Side chains at the interface of a nanobody and an Asp23/Gls24 protein

The surface covered by this nanobody is made of two helical stretches and their adjoining loops, with aliphatic side chains alongside charged and polar ones. It belongs to the Asp23/Gls24 family envelope stress response protein of Corynebacterium falsenii.

Target sequence: MTNPTRTGADAISAASLVKLVESIPGVAGMEAGVVSTLRAIDARIRRRNGDQRARYGLVIDHEQHLVTVEVSLNHGTRVLTVVEKIQHAIKDALRDALSDAATDYTVLVRVQSMS

Starting nanobody: DVQLVESGGGLVQAGGSLRVSCAASGRTSTLYRVGWFRQAPGKEREFVAAITQLYGRTYYADSVKGRFTISRDSAKNTVYLQMNSLKPEDTAVYYCAARLVGSPSSSPEDLNYDYWGQGTQVTVSS

The predicted pose of the binder on its target:
Amino acid sequence: MTNPTRTGADAISAASLVKLVESIPGVAGMEAGVVSTLRAIDARIRRRNGDQRARYGLVIDHEQHLVTVEVSLNHGTRVLTVVEKIQHAIKDALRDALSDAATDYTVLVRVQSMS
Amino acid sequence: DVQLVESGGGLVQAGGSLRVSCAASGRTSTLYRVGWFRQAPGKEREFVAAITQLYGRTYYADSVKGRFTISRDSAKNTVYLQMNSLKPEDTAVYYCAARLVGSPSSSPEDLNYDYWGQGTQVTVSS
């Protein structure tokens, strides 16, 4: 018997993607810029599911098929390696939630600092 | 480091049912997908079923659809494979495998999982 689970756009959330990103070795935490933070807060206020689409450092834009991730990395981290792992993890989560529609999404990773 | 331990294998009559379990330990928060594979003597290891850990999406080989059900208990870090309507052709060693968060994307049926268990024998008699 399969466990019932939510799928599709309503199942995927910024909170769940933040947990994924923070689990990747080399990621020190989420770190959003001021402009990105204000846009995420505004999107949450203006949209019915905005709280699920935005968290500090991670915004899901289902209309433009874009996930923006802004992070700080640990000192000495191989930046390209960790960025690729972040991209793989988010793309896998999108495919898990959205199936074939996930192929239309772009994942943009910004490294804001090195701790 | 993740360790996977299968259990629940055994001997069962054709038409019967059996549930095998895959208990994960270690850094289980890093698991993306858990899969079941099987290998009969003289044959290549083949995909049976898989379940993703974040959203619970399931995948099945055509040969087991409708008969086998994969599920998970996140609190116990355990994935189950319920096998119903068993046939002699289902006789095999069943292996649990896990794919990590951040690993390069792969199809559930590909053999490039990051960790494997030791296997549990399932024997279906006529």
């Amino acid at each position: 018997m399969t466990n019932p689970t939510r799928t599709g756009a309503d199942a995927i959330s910024a909170a769940s993607l933040v947990k994924l990103v923070e689990s990747i070795p080399g990621v020190a935490g989420m770190e959003a810029g001021v402009v990105s933070t204000l846009r995420a807060i505004d999107a949450r206020i203006r949209r019915r599911n905005g709280d699920q689409r935005a968290r500090y450092g991670l915004v899901i834009d289902h209309e433009q098929h874009l996930v923006t991730v802004e992070v700080s990395l640990n000192h000495g981290t191989r930046v390209l390696t960790v960025v690729e792992k972040i991209q793989h993890a988010i793309k896998d989560a999108l495919r898990d939630a959205l199936s074939d529609a996930a192929t239309d999404y772009t994942v943009l990773v910004r490294v804001q600092s090195m701790s | 480091d993740v360790q996977l331990v299968e259990s629940g294998g055994g001997l069962v009559q054709a038409g019967g049912s059996l549930r095998v379990s895959c208990a994960a330990s270690g850094r289980t928060s890093t698991l993306y997908r858990v899969g079941w594979f099987r290998q009969a003597p003289g044959k290549e290891r083949e995909f049976v079923a898989a379940i993703t850990q974040l959203y619970g999406r399931t995948y099945y080989a055509d040969s087991v659809k409708g008969r086998f059900t994969i599920s998970r208990d996140s609190a116990k870090n355990t994935v189950y494979l319920q096998m119903n309507s068993l046939k002699p052709e289902d006789t095999a060693v069943y292996y649990c495998a896990a794919r990590l968060v951040g690993s390069p994307s792969s199809s559930p049926e590909d053999l490039n999982y990051d960790y494997w268990g030791q296997g549990t024998q399932v024997t279906v008699s006529s």

All structures and changes in binding described here come from computation, and none was measured in an experiment. Residues are numbered sequentially along each chain, not by an antibody scheme.

In the starting model, the nanobody's CDR2 loop meets target Asp96 and Ser99 and reaches across to target Ile12 and Ser16. CDR1 touches target Asp92, while CDR3 lies over target Leu20, Ile24, His88 and Asp92. Each mutant carries one substitution in the current lead, which at first is the starting nanobody.

1. What does Pro104→Thr, in the binder's CDR3, do to binding? Prediction: The substitution is predicted to impair binding. Proline rests against target His88, whereas threonine hardly reaches it. A salt bridge appears between binder Arg99 and target Asp92, but apparently does not make up for losing the ring. The current lead keeps proline.

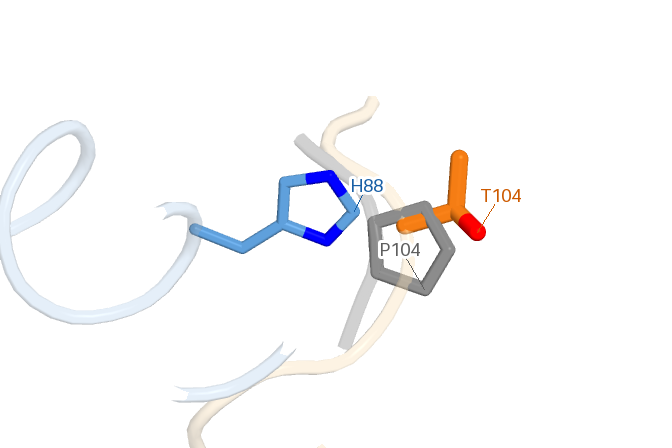
Pro104→Thr beside target His88, with the old side chain in gray, the new one in orange and the target in blue. Dashes in these pictures mark polar contacts in a single prediction; a bond that most other predictions lack is treated as absent in the text.

2. How does Pro104→Arg fare at the same position? Prediction: Binding is predicted to be impaired, and proline stays. Arginine does lie against target His88, and the mutant gains a hydrogen bond from binder Arg57 to the backbone of target Arg95, plus the salt bridge from binder Arg99 to target Asp92. These contacts do not explain the decline. Proline's restraint of the loop backbone, which neither replacement offers, may be what matters.

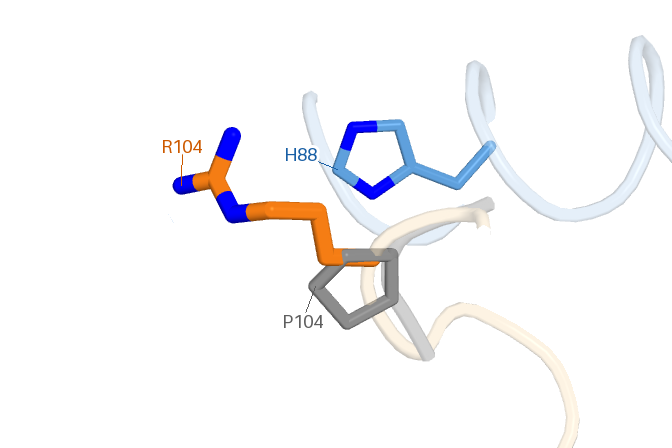
Pro104→Arg, shown with target His88.

3. What follows from Gly102→Pro, also in CDR3? Prediction: This is predicted to impair binding severely, so glycine is retained. The glycine backbone forms a hydrogen bond with target His88, but the mutant cannot be placed reliably on the target. With no new contacts to read, one can only infer that proline, which restricts backbone angles and has no amide hydrogen, disturbs this part of the loop.

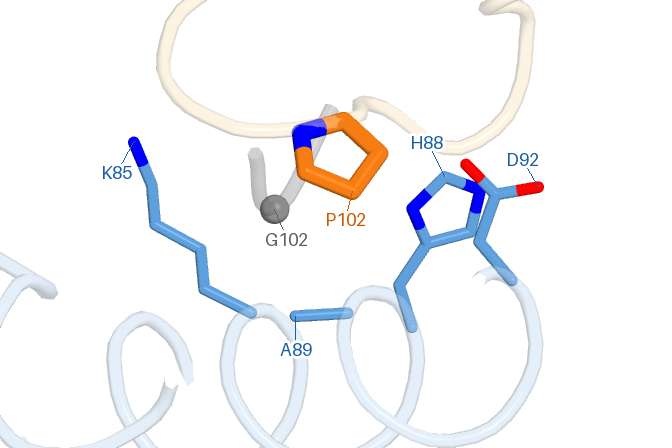
Gly102→Pro with target Lys85, His88, Ala89 and Asp92.

4. What is the effect of Thr52→Ser, which removes a methyl group in CDR2? Prediction: It is predicted to improve binding, and this mutant becomes the current lead. Serine keeps threonine's hydrogen bond to target Asp96 without pressing against that residue. Binder Tyr32 gains a hydrogen bond to target Asp96 and close contact with both it and target Leu20, while binder Tyr55 gives up its packing and backbone hydrogen bond with that aspartate. The smaller side chain may let the loops settle differently around the carboxylate.

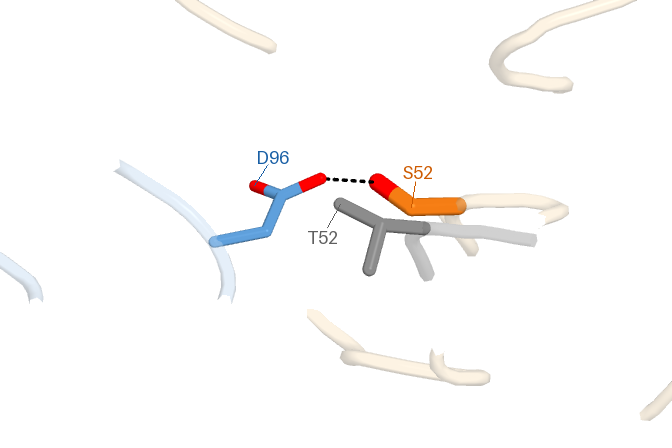
Thr52→Ser next to target Asp96.

5. How does the interface respond to Tyr32→Asp in CDR1? Prediction: Binding is predicted to be greatly impaired, and the mutant is dropped. Tyrosine lies against target Leu20, Asp92 and Asp96, with hydrogen bonds to Asp96 and the backbone of Asp92. Aspartate loses these and puts a negative charge near target Asp92, where repulsion probably adds to the cost. Binder Arg33 also loses its salt bridge to target Asp96, although binder Arg57 gains a hydrogen bond to the backbone of target Arg95.

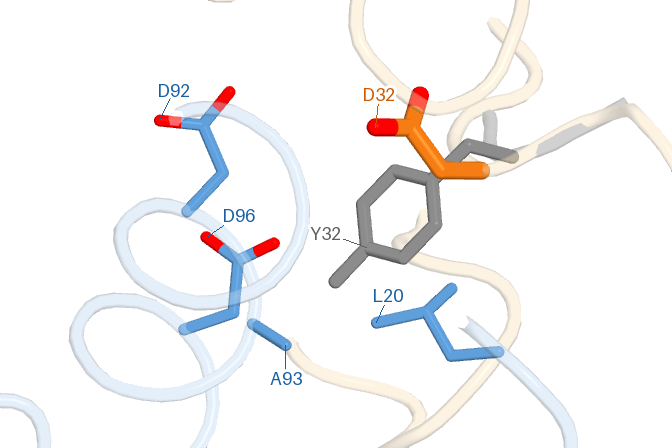
Tyr32→Asp among target Leu20, Asp92, Ala93 and Asp96.

6. What happens with Arg33→Ser, the next position in CDR1? Prediction: Binding is predicted to stay about the same, and the current lead stands. Arginine's salt bridge to target Asp96 disappears, and serine finds no lasting contact. Elsewhere, binder Ser105 gains a hydrogen bond to the backbone of target His88, and binder Arg99 comes near the like charge of target Arg95. The lost salt bridge seems dispensable.

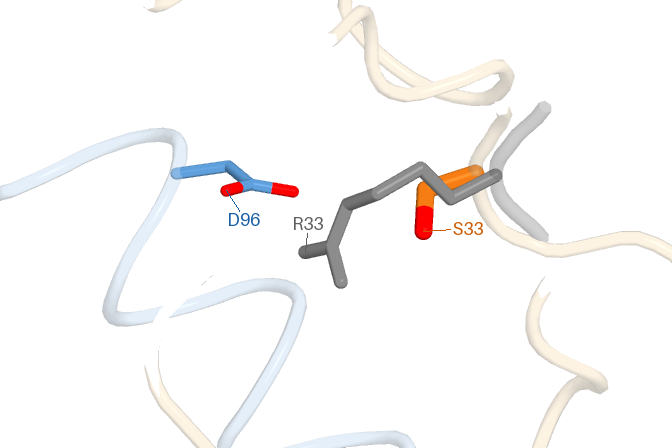
Arg33→Ser, shown with target Asp96.

7. What comes of removing a CDR1 hydroxyl through Tyr32→Phe? Prediction: Little change in binding is expected, and tyrosine stays. Phenylalanine lacks tyrosine's hydrogen bonds and its contact with target Leu20, but the ring sits against target Asp92, Ala93 and Asp96. This suggests that the hydroxyl is not essential while the side chain still covers this part of the helix.

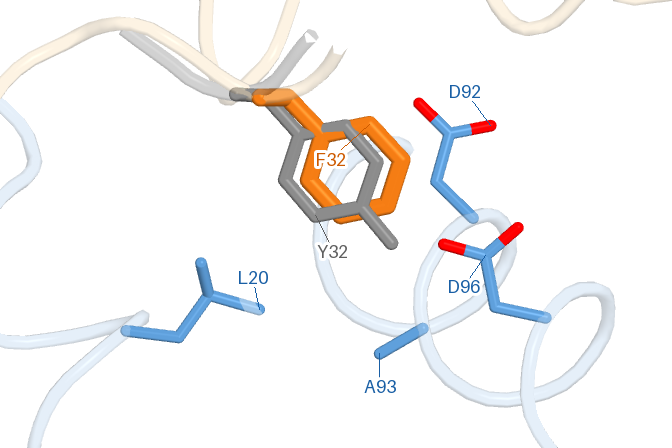
Tyr32→Phe with target Leu20, Asp92, Ala93 and Asp96.

8. How does Gly102→Trp in CDR3 compare with the current lead? Prediction: It is predicted to impair binding sharply and is set aside. Where glycine offers a backbone hydrogen bond to target His88, the tryptophan mutant has no trustworthy bound arrangement. A backbone that approaches the helix so closely plausibly leaves no room for an indole ring.

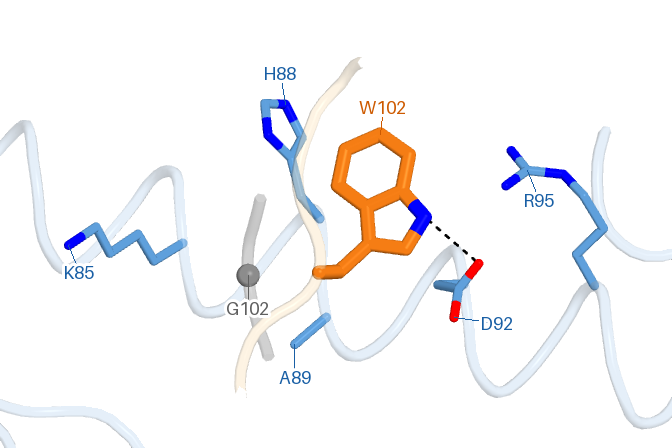
Gly102→Trp with target Lys85, His88, Ala89, Asp92 and Arg95.

9. What does Ser52→Tyr do in CDR2? Prediction: Impaired binding is predicted, so serine remains. Tyrosine leans on target Asp96 but loses serine's hydrogen bond to it. Binder Arg33 and Tyr59 lose their polar links to that aspartate, and binder Tyr32 leaves target Leu20. In exchange, the backbones of binder Leu54 and Tyr55 bond to target Asp96, and Tyr55 touches target Ala11. Since serine also outperforms threonine, bulk here seems to disturb the neighbouring contacts.

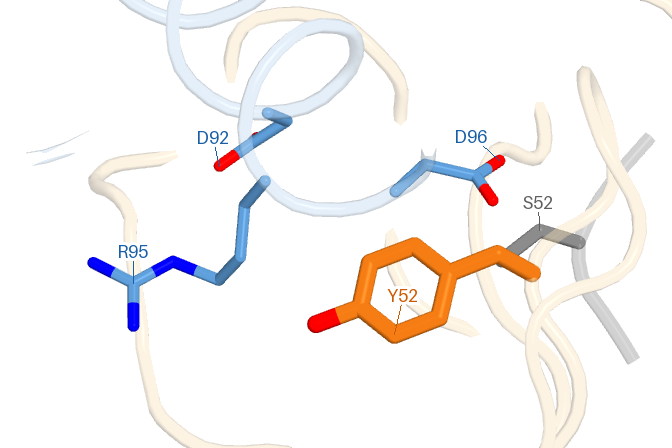
Ser52→Tyr beside target Asp92, Arg95 and Asp96.

10. What results when Tyr32→Gln exchanges the CDR1 ring for an amide? Prediction: Predicted binding is roughly unchanged, and the substitution is not carried forward. Glutamine keeps the packing against target Asp92 and the hydrogen bond to target Asp96. Binder Ser52 now rests against that same Asp96 and binder Arg57 bonds to the backbone of target Arg95, while binder Arg33 loses its salt bridge. A neutral side chain with enough reach can apparently stand in for the ring.

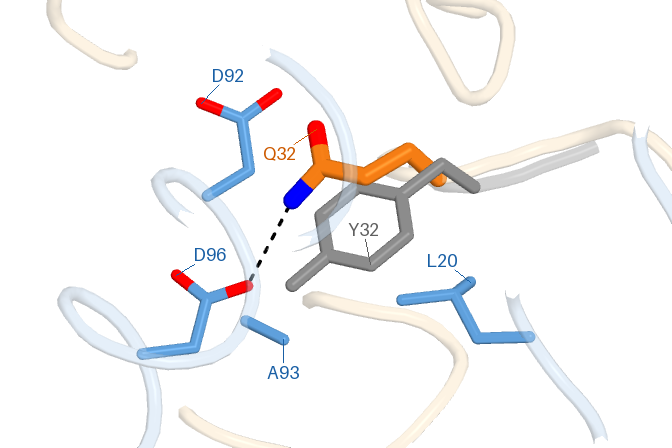
Tyr32→Gln among target Leu20, Asp92, Ala93 and Asp96.

11. What is the outcome of Gly102→Asp in CDR3? Prediction: The substitution is predicted to impair binding heavily, and glycine is kept. No dependable complex emerges, so the fate of the backbone hydrogen bond to target His88 cannot be read. Rigid, bulky and acidic replacements all fare alike, which points to a need for glycine's small size or backbone freedom.

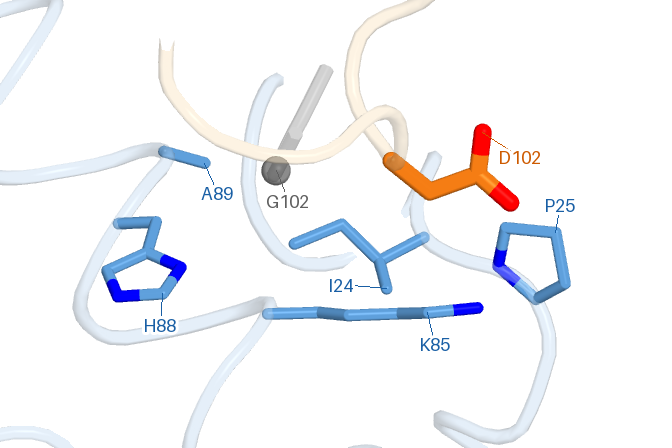
Gly102→Asp with target Ile24, Pro25, Lys85, His88 and Ala89.

12. How does Tyr59→Lys in CDR2 affect binding? Prediction: Lysine is predicted to impair it, leaving the current lead in place. Tyrosine forms a hydrogen bond with target Asp96, whereas lysine makes no persistent contact with the target. A positive charge might seem suited to an acidic patch, but the rigid ring probably positions its donor better than a flexible chain can.

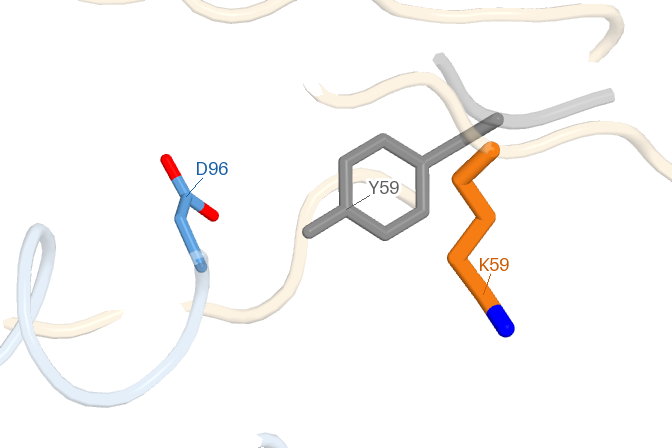
Tyr59→Lys, shown with target Asp96.

13. Where does Tyr32→Ala in CDR1 leave the design? Prediction: Binding is predicted to be impaired, and tyrosine is retained. Alanine keeps none of the contacts with target Leu20, Asp92 and Asp96, though binder Arg57 gains a hydrogen bond to the backbone of target Arg95. Taken with phenylalanine and glutamine, this suggests that the side chain must reach the helix. The larger penalty for aspartate fits lost contact compounded by repulsion.

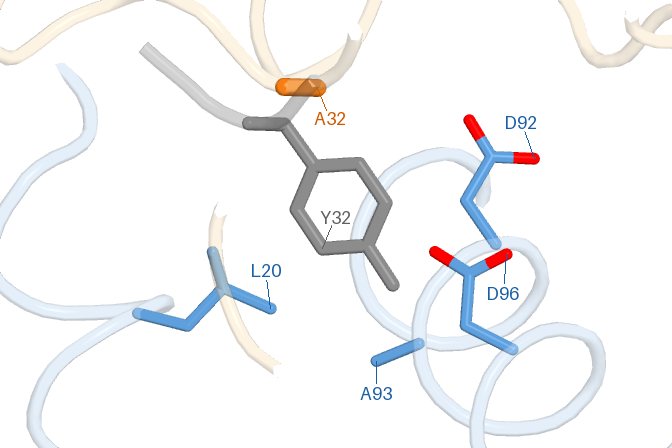
Tyr32→Ala with target Leu20, Asp92, Ala93 and Asp96.

14. What does Ser106→Glu bring about in CDR3? Prediction: It is predicted to leave binding much as it is, and serine stays. Serine only grazes target Asp92 and Arg95, and glutamate merely brushes the arginine. No salt bridge forms despite the opposite charges, which is consistent with a position at the rim of the interface.

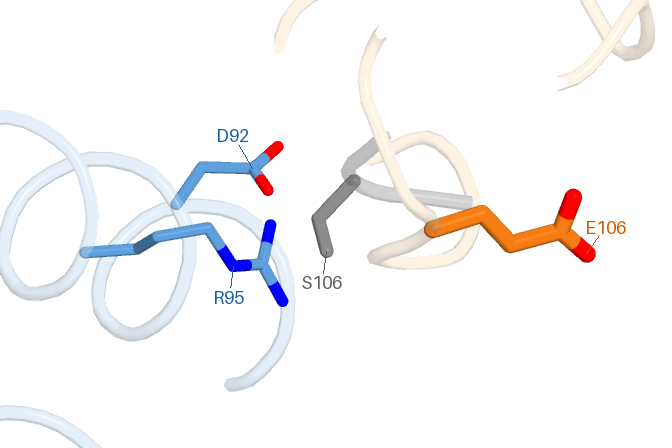
Ser106→Glu near target Asp92 and Arg95.

15. How does Arg99→Tyr, in the binder's CDR3, turn out? Prediction: Binding is predicted to improve, and the mutant becomes the current lead. Arginine forms a salt bridge with target Asp92, whereas tyrosine both hydrogen bonds to it and lies against it. Binder Arg33 loses its salt bridge to target Asp96. The ring may give a closer fit while removing a positive charge from the neighbourhood of target Arg95.

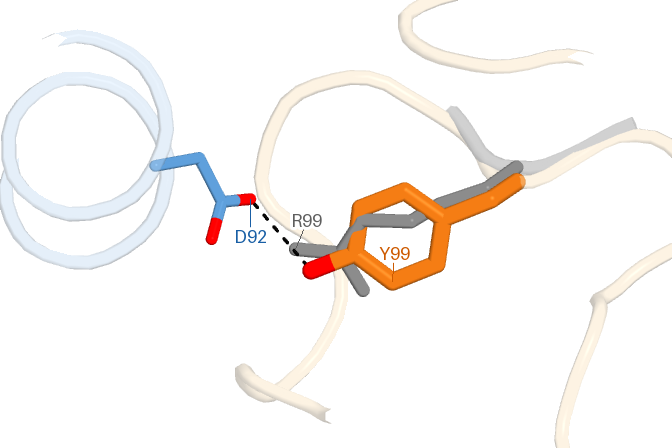
Arg99→Tyr beside target Asp92.

The best design overall carries Thr52→Ser and Arg99→Tyr. It is predicted to bind far better than the starting nanobody, although confidence in its modelled interface is only moderate.

Final nanobody: DVQLVESGGGLVQAGGSLRVSCAASGRTSTLYRVGWFRQAPGKEREFVAAISQLYGRTYYADSVKGRFTISRDSAKNTVYLQMNSLKPEDTAVYYCAAYLVGSPSSSPEDLNYDYWGQGTQVTVSS

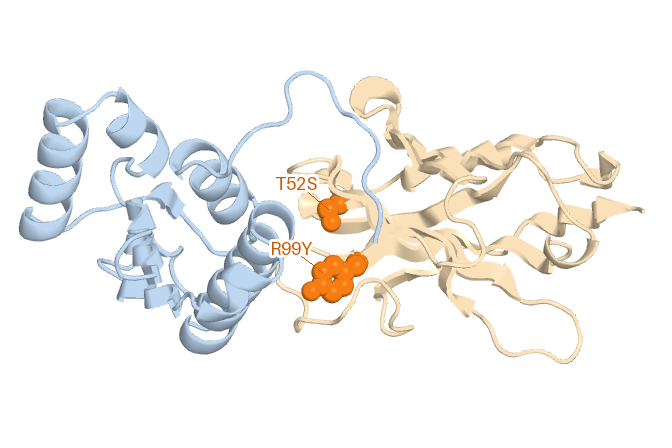
The whole final complex, with the target in pale blue, the binder in pale orange and the side chains that differ from the start as orange spheres.

The predictions favor a binder that surrounds target Asp92 and Asp96 with well-placed, mostly neutral hydrogen bond donors. On the binder, that means a small serine at 52 and a tyrosine at 59 facing target Asp96, and a tyrosine at 99 facing target Asp92. Binder position 32 does best with an uncharged side chain long enough to reach both aspartates, with tyrosine, phenylalanine and glutamine about equal. Next to target His88, the models favor keeping binder Gly102 and Pro104.

The rest of the modelled interface is untested by substitution. Binder Val101 covers target Leu20 and Ile24, binder Tyr55 sits among target Ile12, Ser16, Ala93 and Ala97, binder Arg57 meets target Asp96 and Ser99, and binder Ser105 bonds to target Asp92.

The predictions weigh most heavily against replacing binder Gly102 or putting aspartate at binder position 32. They also disfavor a very short side chain at 32, bulk at 52 and lysine at 59. Around these target aspartates, fit and hydrogen bond placement appear to count for more than opposite charge alone.